Engineer: The target is a HIT domain-containing protein from Katanobacteria, and the binder is a nanobody, numbered sequentially.

Target: MSDVRYNVVTMVDAEDSIKPCGFCKPEVKETQEIIRTQYSRLIYPLAPTIFENVMVIPIRHVSMIEDLTPEEIVDIFEVVKKVHAYFCKFHNTTAYNLFINNGPSSGQHEQHVHFHFFGRSEDEEISPYKKLKSPDKYPVQALSVDELKRRVHLISTRLG

Starting nanobody: QVQLVESGGGLVQAGGSLRLSCAASGFTVGDYSMRWYRQAPGKEREWVAAIRPDGGSTYYADSVKGRFTISRDNAKNTVYLQMNSLKPEDTAVYYCNVKIAVGDYTLYSYWGQGTQVTVSA

Computed backbone of the complex, before any changes:
């Protein structure tokens, strides 16, 4: 039934909208979206930790995994499987990590559910986990718009 | 059918250089991750270098970083390994490798016959 927070949101939406969602911006659809399914988006990050770093998110703006519908959950994990098959085929990553920061205390900076995918292989020089633990030693740089669009185009055309 | 043919091995003095080639057929080298491995007598085969299809990101084992360079020429369907500042420890048979998906999540490795590199003191 209705959530107490939902009722408060209809009367005090200003608090939930103080920070606009970065994922819901039109620019993300134009420059970072690789594919869109019925309930999900595959997004290439502006500053990827490794090339095989993508995000799977619901289309709907929802901040916590507990608020996803069963259909959204299934669709997200079907996209994860497609992404794994793509990187396995072309980049030979036979393993992956899947991370989520669910809630502000975990480090969730955008209040929109987003699963971080990292494709892994035995011949990587340094793991994305080690890079994330040592950002001063391994700073992650934003891609140029041209390189971002090139990567998005490459992956989207090969995913089909 | 997938074939990989290595060439360019030989005898070289320490500090010298060699360039290995891997001519490929049956697939397009630009669409796959390509790798060099090596195997010294009595040792396990070890990874040396890789080049990805993402525009050519390259990766190296610590033992060769800064001395070896992997590259490719998509027009010739060929992968190269430029080996500089060679050491006796680099003596091995060098193999070119590609891993091609069987189904969605399993890879099958294809290997060339190898080319011998011998680095004399």
């Amino acid at each position: 039934m209705s959530d107490v927070r939902y009722n408060v949101v209809t009367m005090v939406d200003a608090e939930d909208s103080i920070k606009p969602c970065g994922f819901c911006k039109p620019e993300v659809k134009e420059t970072q979206e690789i594919i869109r399914t019925q309930y999900s988006r595959l997004i290439y990050p502006l500053a990827p930790t490794i090339f095989e770093n993508v995000m799977v998110i619901p289309i709907r703006h929802v901040s916590m995994i507990e608020d996803l519908t069963p259909e959204e959950i299934v669709d997200i994990f079907e996209v994860v499987k497609k992404v794994h098959a793509y990187f396995c085929k072309f980049h030979n990553t036979t393993a992956y990590n899947l991370f989520i920061n669910n809630g502000p205390s975990s480090g969730q900076h955008e209040q929109h559910v987003h699963f971080h995918f990292f494709g892994r292989s035995e011949d990587e020089e340094i793991s994305p986990y080690k890079k994330l633990k040592s950002p001063d030693k391994y700073p992650v740089q934003a891609l140029s718009v041209d390189e971002l669009k090139r990567r998005v185009h490459l992956i989207s055309t090969r995913l089909g | 059918q997938v074939q990989l043919v290595e060439s360019g091995g030989g005898l070289v003095q320490a500090g010298g250089s060699l360039r290995l080639s891997c001519a490929a057929s049956g697939f397009t080298v630009g669409d796959y991750s390509m790798r060099w491995y090596r195997q010294a007598p009595g040792k396990e085969r070890e990874w040396v270098a890789a080049i990805r299809p993402d525009g050519g990101s390259t990766y190296y084992a610590d033992s060769v970083k800064g001395r070896f360079t992997i590259s490719r020429d998509n027009a010739k369907n060929t992968v190269y390994l430029q080996m500089n500042s060679l050491k006796p420890e680099d003596t091995a048979v060098y193999y070119c490798n590609v891993k091609i998906a069987v189904g969605d999540y399993t890879l099958y490795s294809y290997w060339g016959q190898g080319t011998q590199v011998t680095v004399s003191a």

Analyst: All structures and outcomes here are model predictions, not experimental measurements.

Engineer: What does S33P do in CDR1?

Analyst: It is predicted to be beneficial. The binder's Ser33 hydrogen-bonds to the backbone of target Phe90 and rests against His91. Proline gives up that bonding but lies against Phe90, His91 and Asn92, where a helix ends. Elsewhere, binder Trp47 and Arg52 lose contact with target Asp123. A compact, rigid ring may fit this surface well enough to outweigh the losses. This becomes the working design.

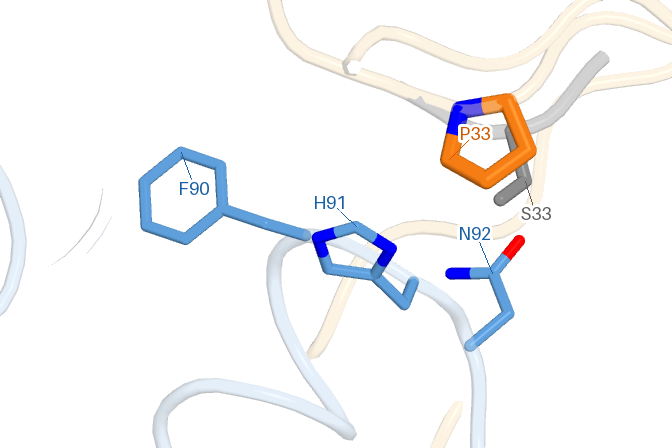
S33P beside target Phe90, His91 and Asn92, with the old side chain gray, the new one orange and target residues blue. The close-ups each come from a single predicted structure, whose polar contacts are dashed; the text counts only contacts that most of the models share.

Engineer: What about Y32K+Y105F?

Analyst: The calculation strongly disfavors it, and finds no reliable pose. In the working design, Tyr32 in CDR1 only grazes target Lys89 and Phe90. Tyr105 in CDR3 lies along a target helix at His84 and Ala85 and hydrogen-bonds to the backbone of Lys81. Phenylalanine lacks the hydroxyl for that bond, while Lys32 could repel target Lys89. Either might be responsible.

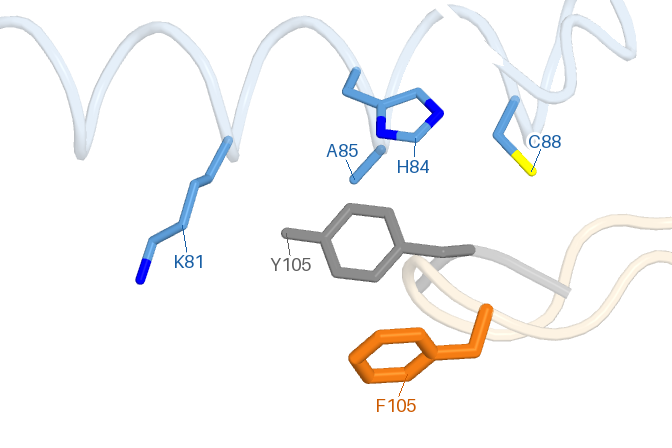
Y105F laid onto the earlier design's pose, with target Lys81, His84, Ala85 and Cys88.

Engineer: And S109E, in CDR3?

Analyst: That variant is predicted to bind more weakly. Neither serine nor glutamate makes lasting contact with the target. Binder Arg52 gains a salt bridge to target Glu125, and binder Lys99 settles against target Asn92, so the contacts don't explain the decline.

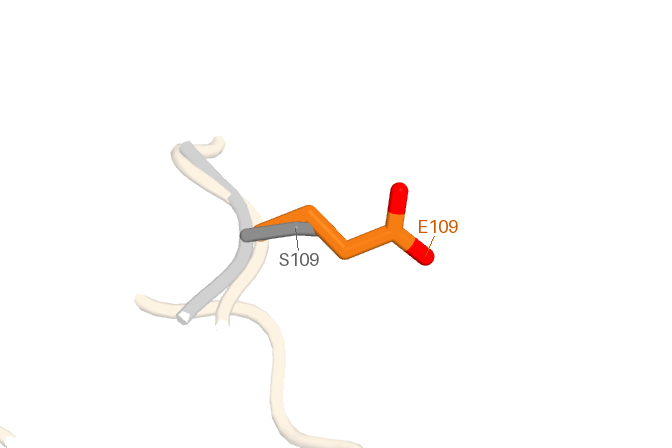
S109E, with no target residue near enough to draw.

Engineer: How does D104T fare?

Analyst: It is predicted to be neutral. Asp104 in CDR3 rests on target Ala85, whereas threonine only brushes Ala85 and Cys88. Binder Tyr32 and Lys99 pick up packing against target Phe90 and Asn92, respectively. The negative charge seems dispensable here, but the working design keeps Asp104 for now.

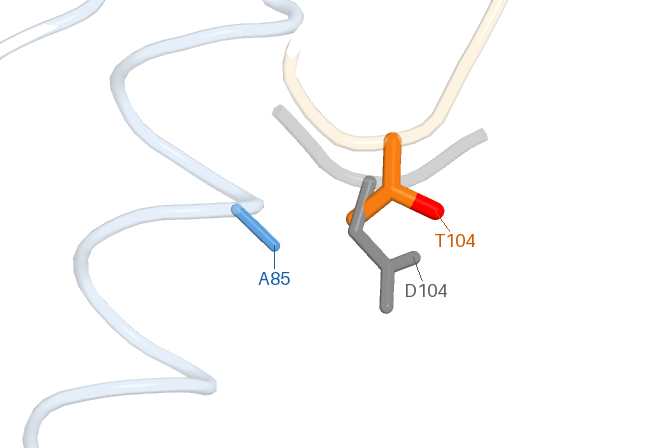
D104T next to target Ala85.

Engineer: Suppose CDR3 takes K99R.

Analyst: The result is expected to be a weaker binder. Lys99 makes a backbone hydrogen bond with target Asn92. Arginine keeps it, packs against Asn92 and adds a salt bridge to target Asp123. The contacts alone would suggest a gain. Perhaps the bulkier group is costly to fit beside a loop that binder Arg35 already engages. Lysine stays.

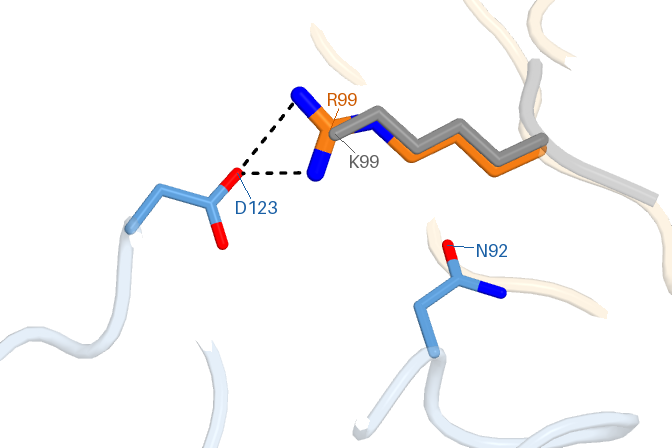
K99R with target Asn92 and Asp123.

Engineer: What happens with P33F+Y105F?

Analyst: It is predicted to be highly deleterious, with no dependable placement on the target. Phenylalanine may be too large for the place Pro33 occupies against target Phe90, His91 and Asn92. Position 105 again loses the hydroxyl that reaches the backbone of target Lys81. Both variants carrying Y105F fare badly, which casts suspicion on it without isolating it.

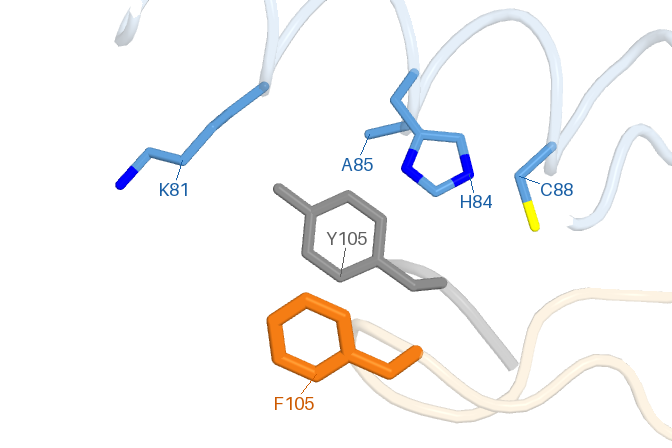
Y105F superimposed on the earlier design's pose, near target Lys81, His84, Ala85 and Cys88.

Engineer: How about Y32N+P33N?

Analyst: This pair is disfavored by the calculation. Asn32 loses tyrosine's light touch on target Lys89 and Phe90. Asn33 hydrogen-bonds to the backbone of target His91 but gives up proline's packing. Added contacts elsewhere, including binder Trp47 against target Asp123, don't rescue it. This patch may prefer rings to small polar groups, though the two effects can't be separated.

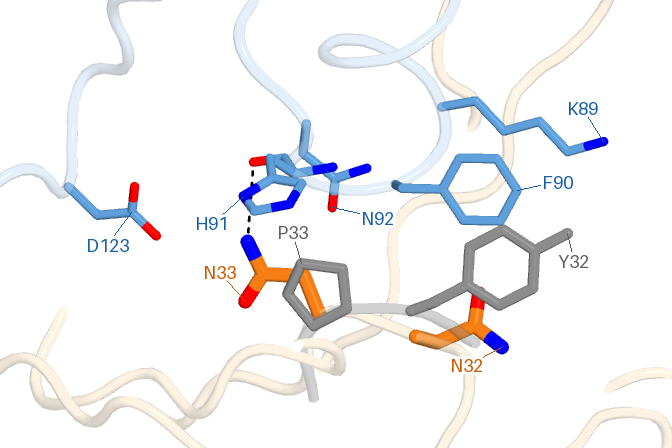
P33N and Y32N among target Lys89, Phe90, His91, Asn92 and Asp123.

Engineer: What comes of Y105Q+T106V in CDR3?

Analyst: Binding is predicted to be much weaker, and the pose becomes uncertain. Glutamine can form hydrogen bonds, but has no aromatic ring to lay over target His84 and Ala85. Thr106 hardly reaches target Cys88, and valine is similar in size. Losing the tyrosine is the likelier cause, though that is an inference.

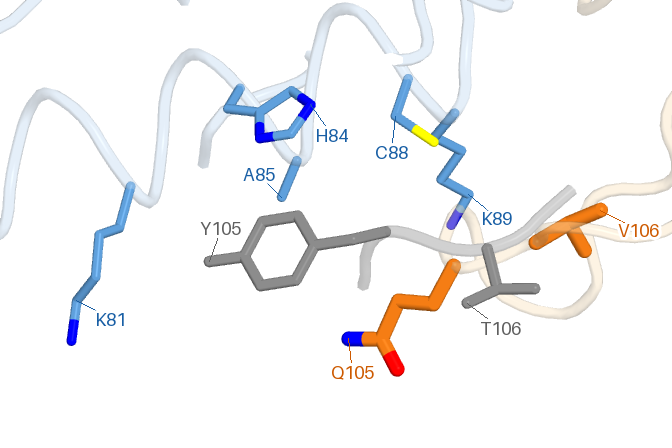
Y105Q and T106V laid onto the earlier design's pose, with target Lys81, His84, Ala85, Cys88 and Lys89.

Engineer: What does D31E do in CDR1?

Analyst: It is predicted to be deleterious. Asp31 forms a salt bridge with Arg158, on a target helix. Glutamate has the same charge but only skims Arg158 and Phe90, so its extra length apparently misplaces the carboxylate. Framework Tyr37 gains a hydrogen bond to target Asp123, yet the working design stays as it is.

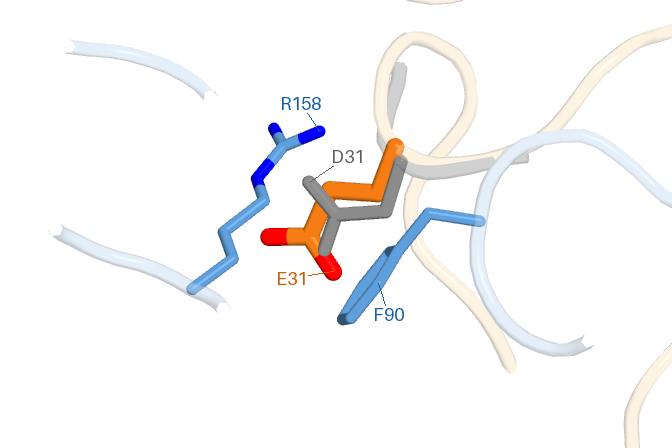
D31E near target Phe90 and Arg158.

Engineer: And Y32H+L107D?

Analyst: Expect a far weaker binder, for which the model can't settle on a pose. Leu107 in CDR3 nestles against target Cys88 and Asn92. Aspartate would put a charge where a hydrophobic side chain fits, probably at the cost of shedding water. Histidine replaces a tyrosine that only grazes target Lys89 and Phe90, but it may share the blame.

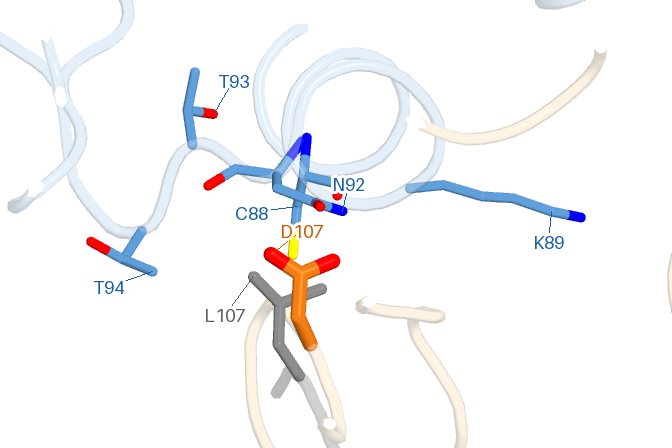
L107D placed on the earlier design's pose, with target Cys88, Lys89, Asn92, Thr93 and Thr94.

Engineer: What about G55S+D104T?

Analyst: This variant is predicted to bind more tightly. Gly55 in CDR2 just reaches target Arg150, and serine has no persistent contact. Thr104 again loosens the contact with target Ala85. Meanwhile, binder Arg52 gains a salt bridge to target Glu125, and binder Lys99 packs against target Asn92. D104T alone is predicted to be neutral, which points to Ser55 or the combination, perhaps through the shape of CDR2. Both mutations enter the working design.

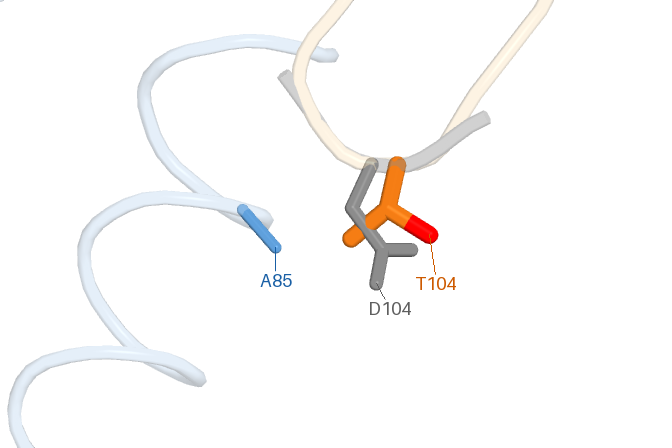
D104T beside target Ala85.

Engineer: How does D54L+Y105L compare with that?

Analyst: It is strongly disfavored by the calculation. In CDR2, Leu54 keeps aspartate's contact with target Phe51 and adds Leu154, but removes a negative charge near the target's arginines. Leu105 touches target His84 and Cys88 while losing the Ala85 contact and the hydrogen bond to Lys81. The recent gains at binder Arg52 and Lys99 also vanish. Hydrophobic contact alone seems a poor substitute in at least one of these positions.

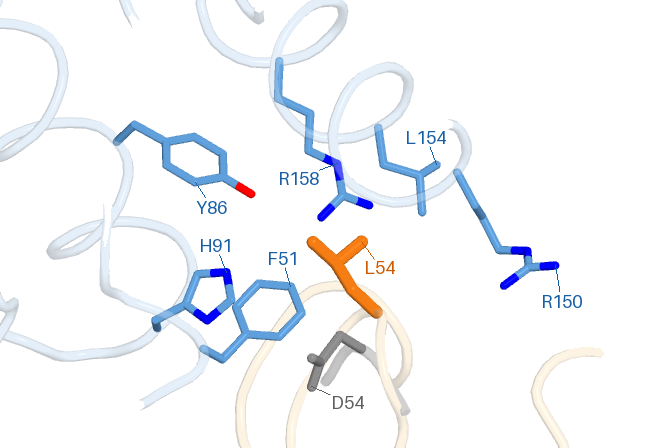
D54L with target Phe51, Tyr86, His91, Arg150, Leu154 and Arg158.

Engineer: And D31E+Y108K?

Analyst: Together they are favored by the calculation. Glu31 again gives up the salt bridge to target Arg158, and position 108 in CDR3 has no stable target contact as tyrosine or lysine. The contacts don't account for the gain. D31E alone is disfavored in the earlier background, so Lys108 may help indirectly, but it isn't assessed alone and the background differs. The working design takes both.

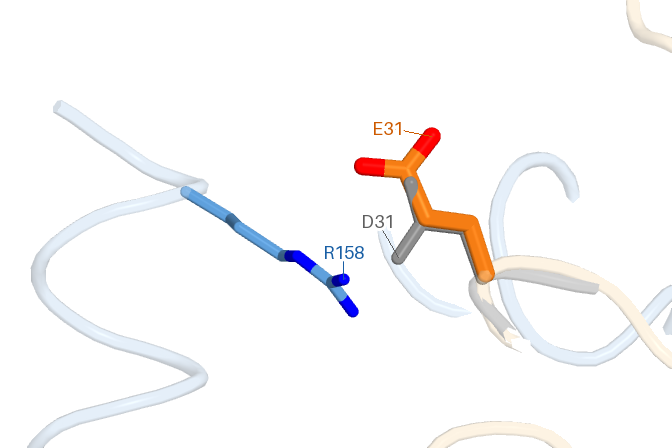
D31E beside target Arg158.

Engineer: What is the effect of Y32I+P33R?

Analyst: The nanobody is predicted to bind more weakly. Tyr32 now packs against target Phe90, which isoleucine only brushes. Arg33 trades proline's packing on target His91 and Asn92 for a salt bridge to Glu52 and a hydrogen bond to the His91 backbone. Some packing appears elsewhere, but binder Tyr105 loses its bond to target Lys81. The long arginine may shift the whole nanobody, although isoleucine could contribute.

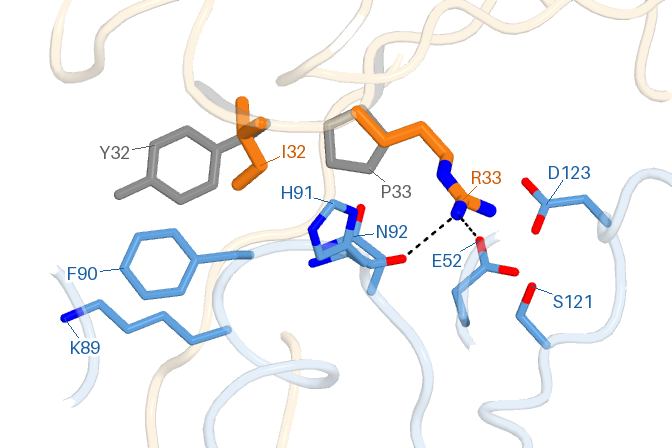
P33R and Y32I with target Glu52, Lys89, Phe90, His91, Asn92, Ser121 and Asp123.

Engineer: What about E31D+T104Y?

Analyst: That is expected to be a much weaker binder. Asp31 recovers the salt bridge to target Arg158 and packs against Phe90, while Tyr104 rests on target Ala85. However, binder Tyr32, Tyr37 and Tyr59 lose their respective contacts with target Phe90, Asp123 and Glu124. The bulky Tyr104 may tilt the binder, though the pair leaves the cause open. Restoring one salt bridge needn't improve the whole interface.

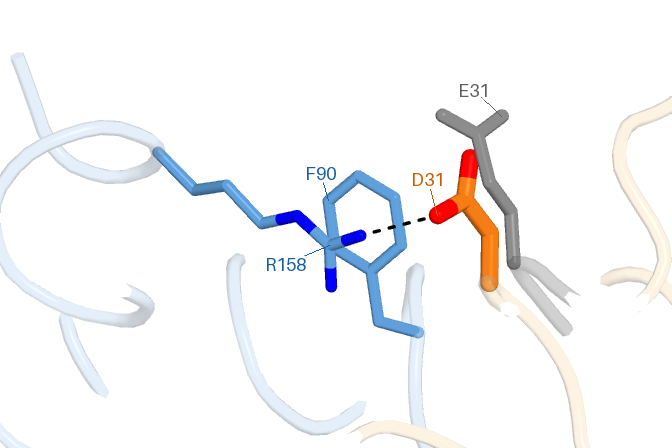
E31D with target Phe90 and Arg158.

Engineer: How does R35N fare in CDR1?

Analyst: It is predicted to be severely deleterious, leaving no trustworthy pose. Arg35 hydrogen-bonds to target Asn92 and both packs against and forms a salt bridge with Asp123, linking two target loops. Asparagine has neither the reach nor the charge. Since this is a single mutation, it is direct support for Arg35 as an anchor in the model.

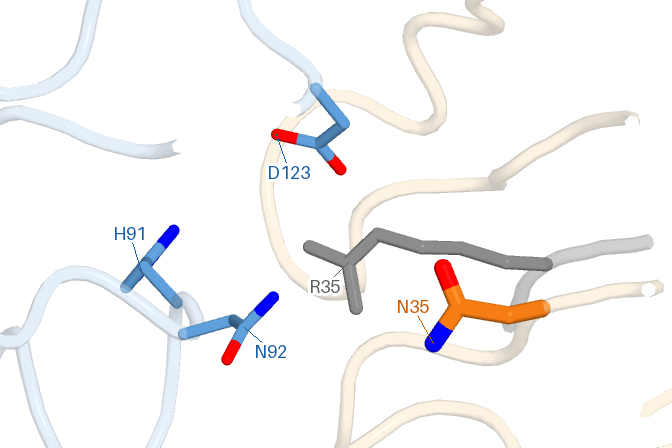
R35N near target His91, Asn92 and Asp123.

Engineer: And R35W+P53S?

Analyst: The calculation heavily disfavors this variant, and again cannot place it reliably. Tryptophan offers bulk but no positive charge for target Asp123. In CDR2, serine replaces the Pro53 ring that rests on target His91. Losing Arg35 could be enough, given R35N, so the effect of P53S remains unknown.

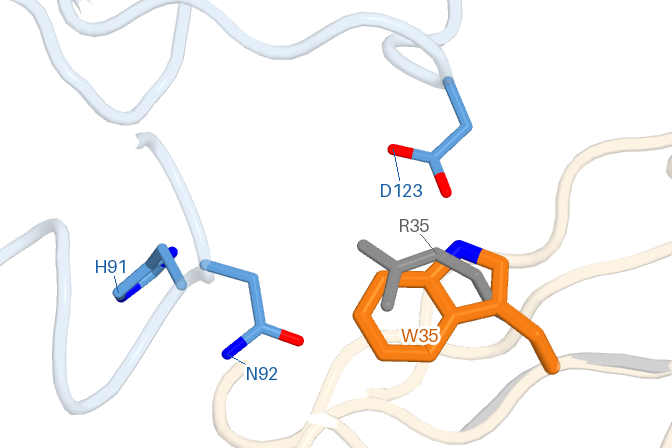
R35W laid onto the earlier design's pose, with target His91, Asn92 and Asp123.

Engineer: Which design comes out best overall?

Analyst: The one carrying D31E+S33P+G55S+D104T+Y108K. It is predicted to bind much more tightly than the starting nanobody, and its interface is modelled with confidence.

Final nanobody: QVQLVESGGGLVQAGGSLRLSCAASGFTVGEYPMRWYRQAPGKEREWVAAIRPDSGSTYYADSVKGRFTISRDNAKNTVYLQMNSLKPEDTAVYYCNVKIAVGTYTLKSYWGQGTQVTVSA

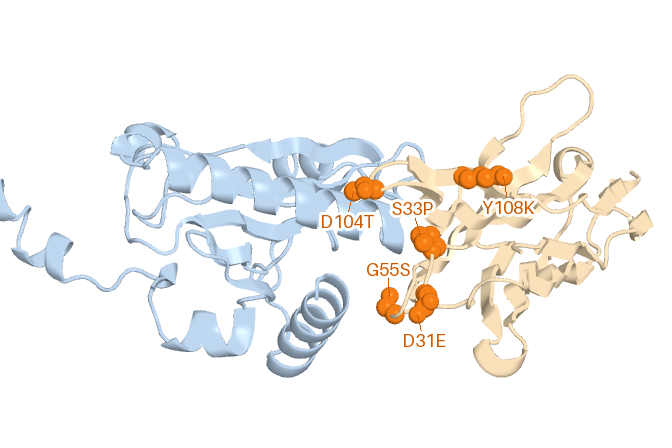
The whole final complex, with the target pale blue, the binder pale orange and side chains that differ from the start as orange spheres.

Engineer: So what does this target want from a binder?

Analyst: At the target's acidic loop, the predictions favor positive charges and hydrogen bond donors. Binder Arg35 is the clearest requirement, joining target Asp123 to Asn92. Binder Lys99 engages the same residues and is preferred to arginine. Binder Tyr37 and Tyr59 hydrogen-bond to target Asp123, and Arg52 pairs with target Glu125.

Around target Phe90, His91 and Asn92, the predictions favor closely packed rings: binder Pro33, flanked by Tyr32 and Pro53. Along the adjoining helix, they favor binder Tyr105, with its ring on target His84 and Ala85 and its hydrogen bond to Lys81, and hydrophobic Leu107 against target Cys88, Asn92 and Thr94. Binder Asp54 supplies the final design's salt bridge to target Arg158. Apart from Pro33, the support for these residues comes only from contacts and paired mutations.

The predictions argue against removing Arg35 or placing glutamate at binder position 109 and, less certainly, against replacing Tyr105, charging position 107 or adding bulk at 33 or 104. They also caution against judging by one contact, since several disfavored variants gain a salt bridge while a favored one loses one.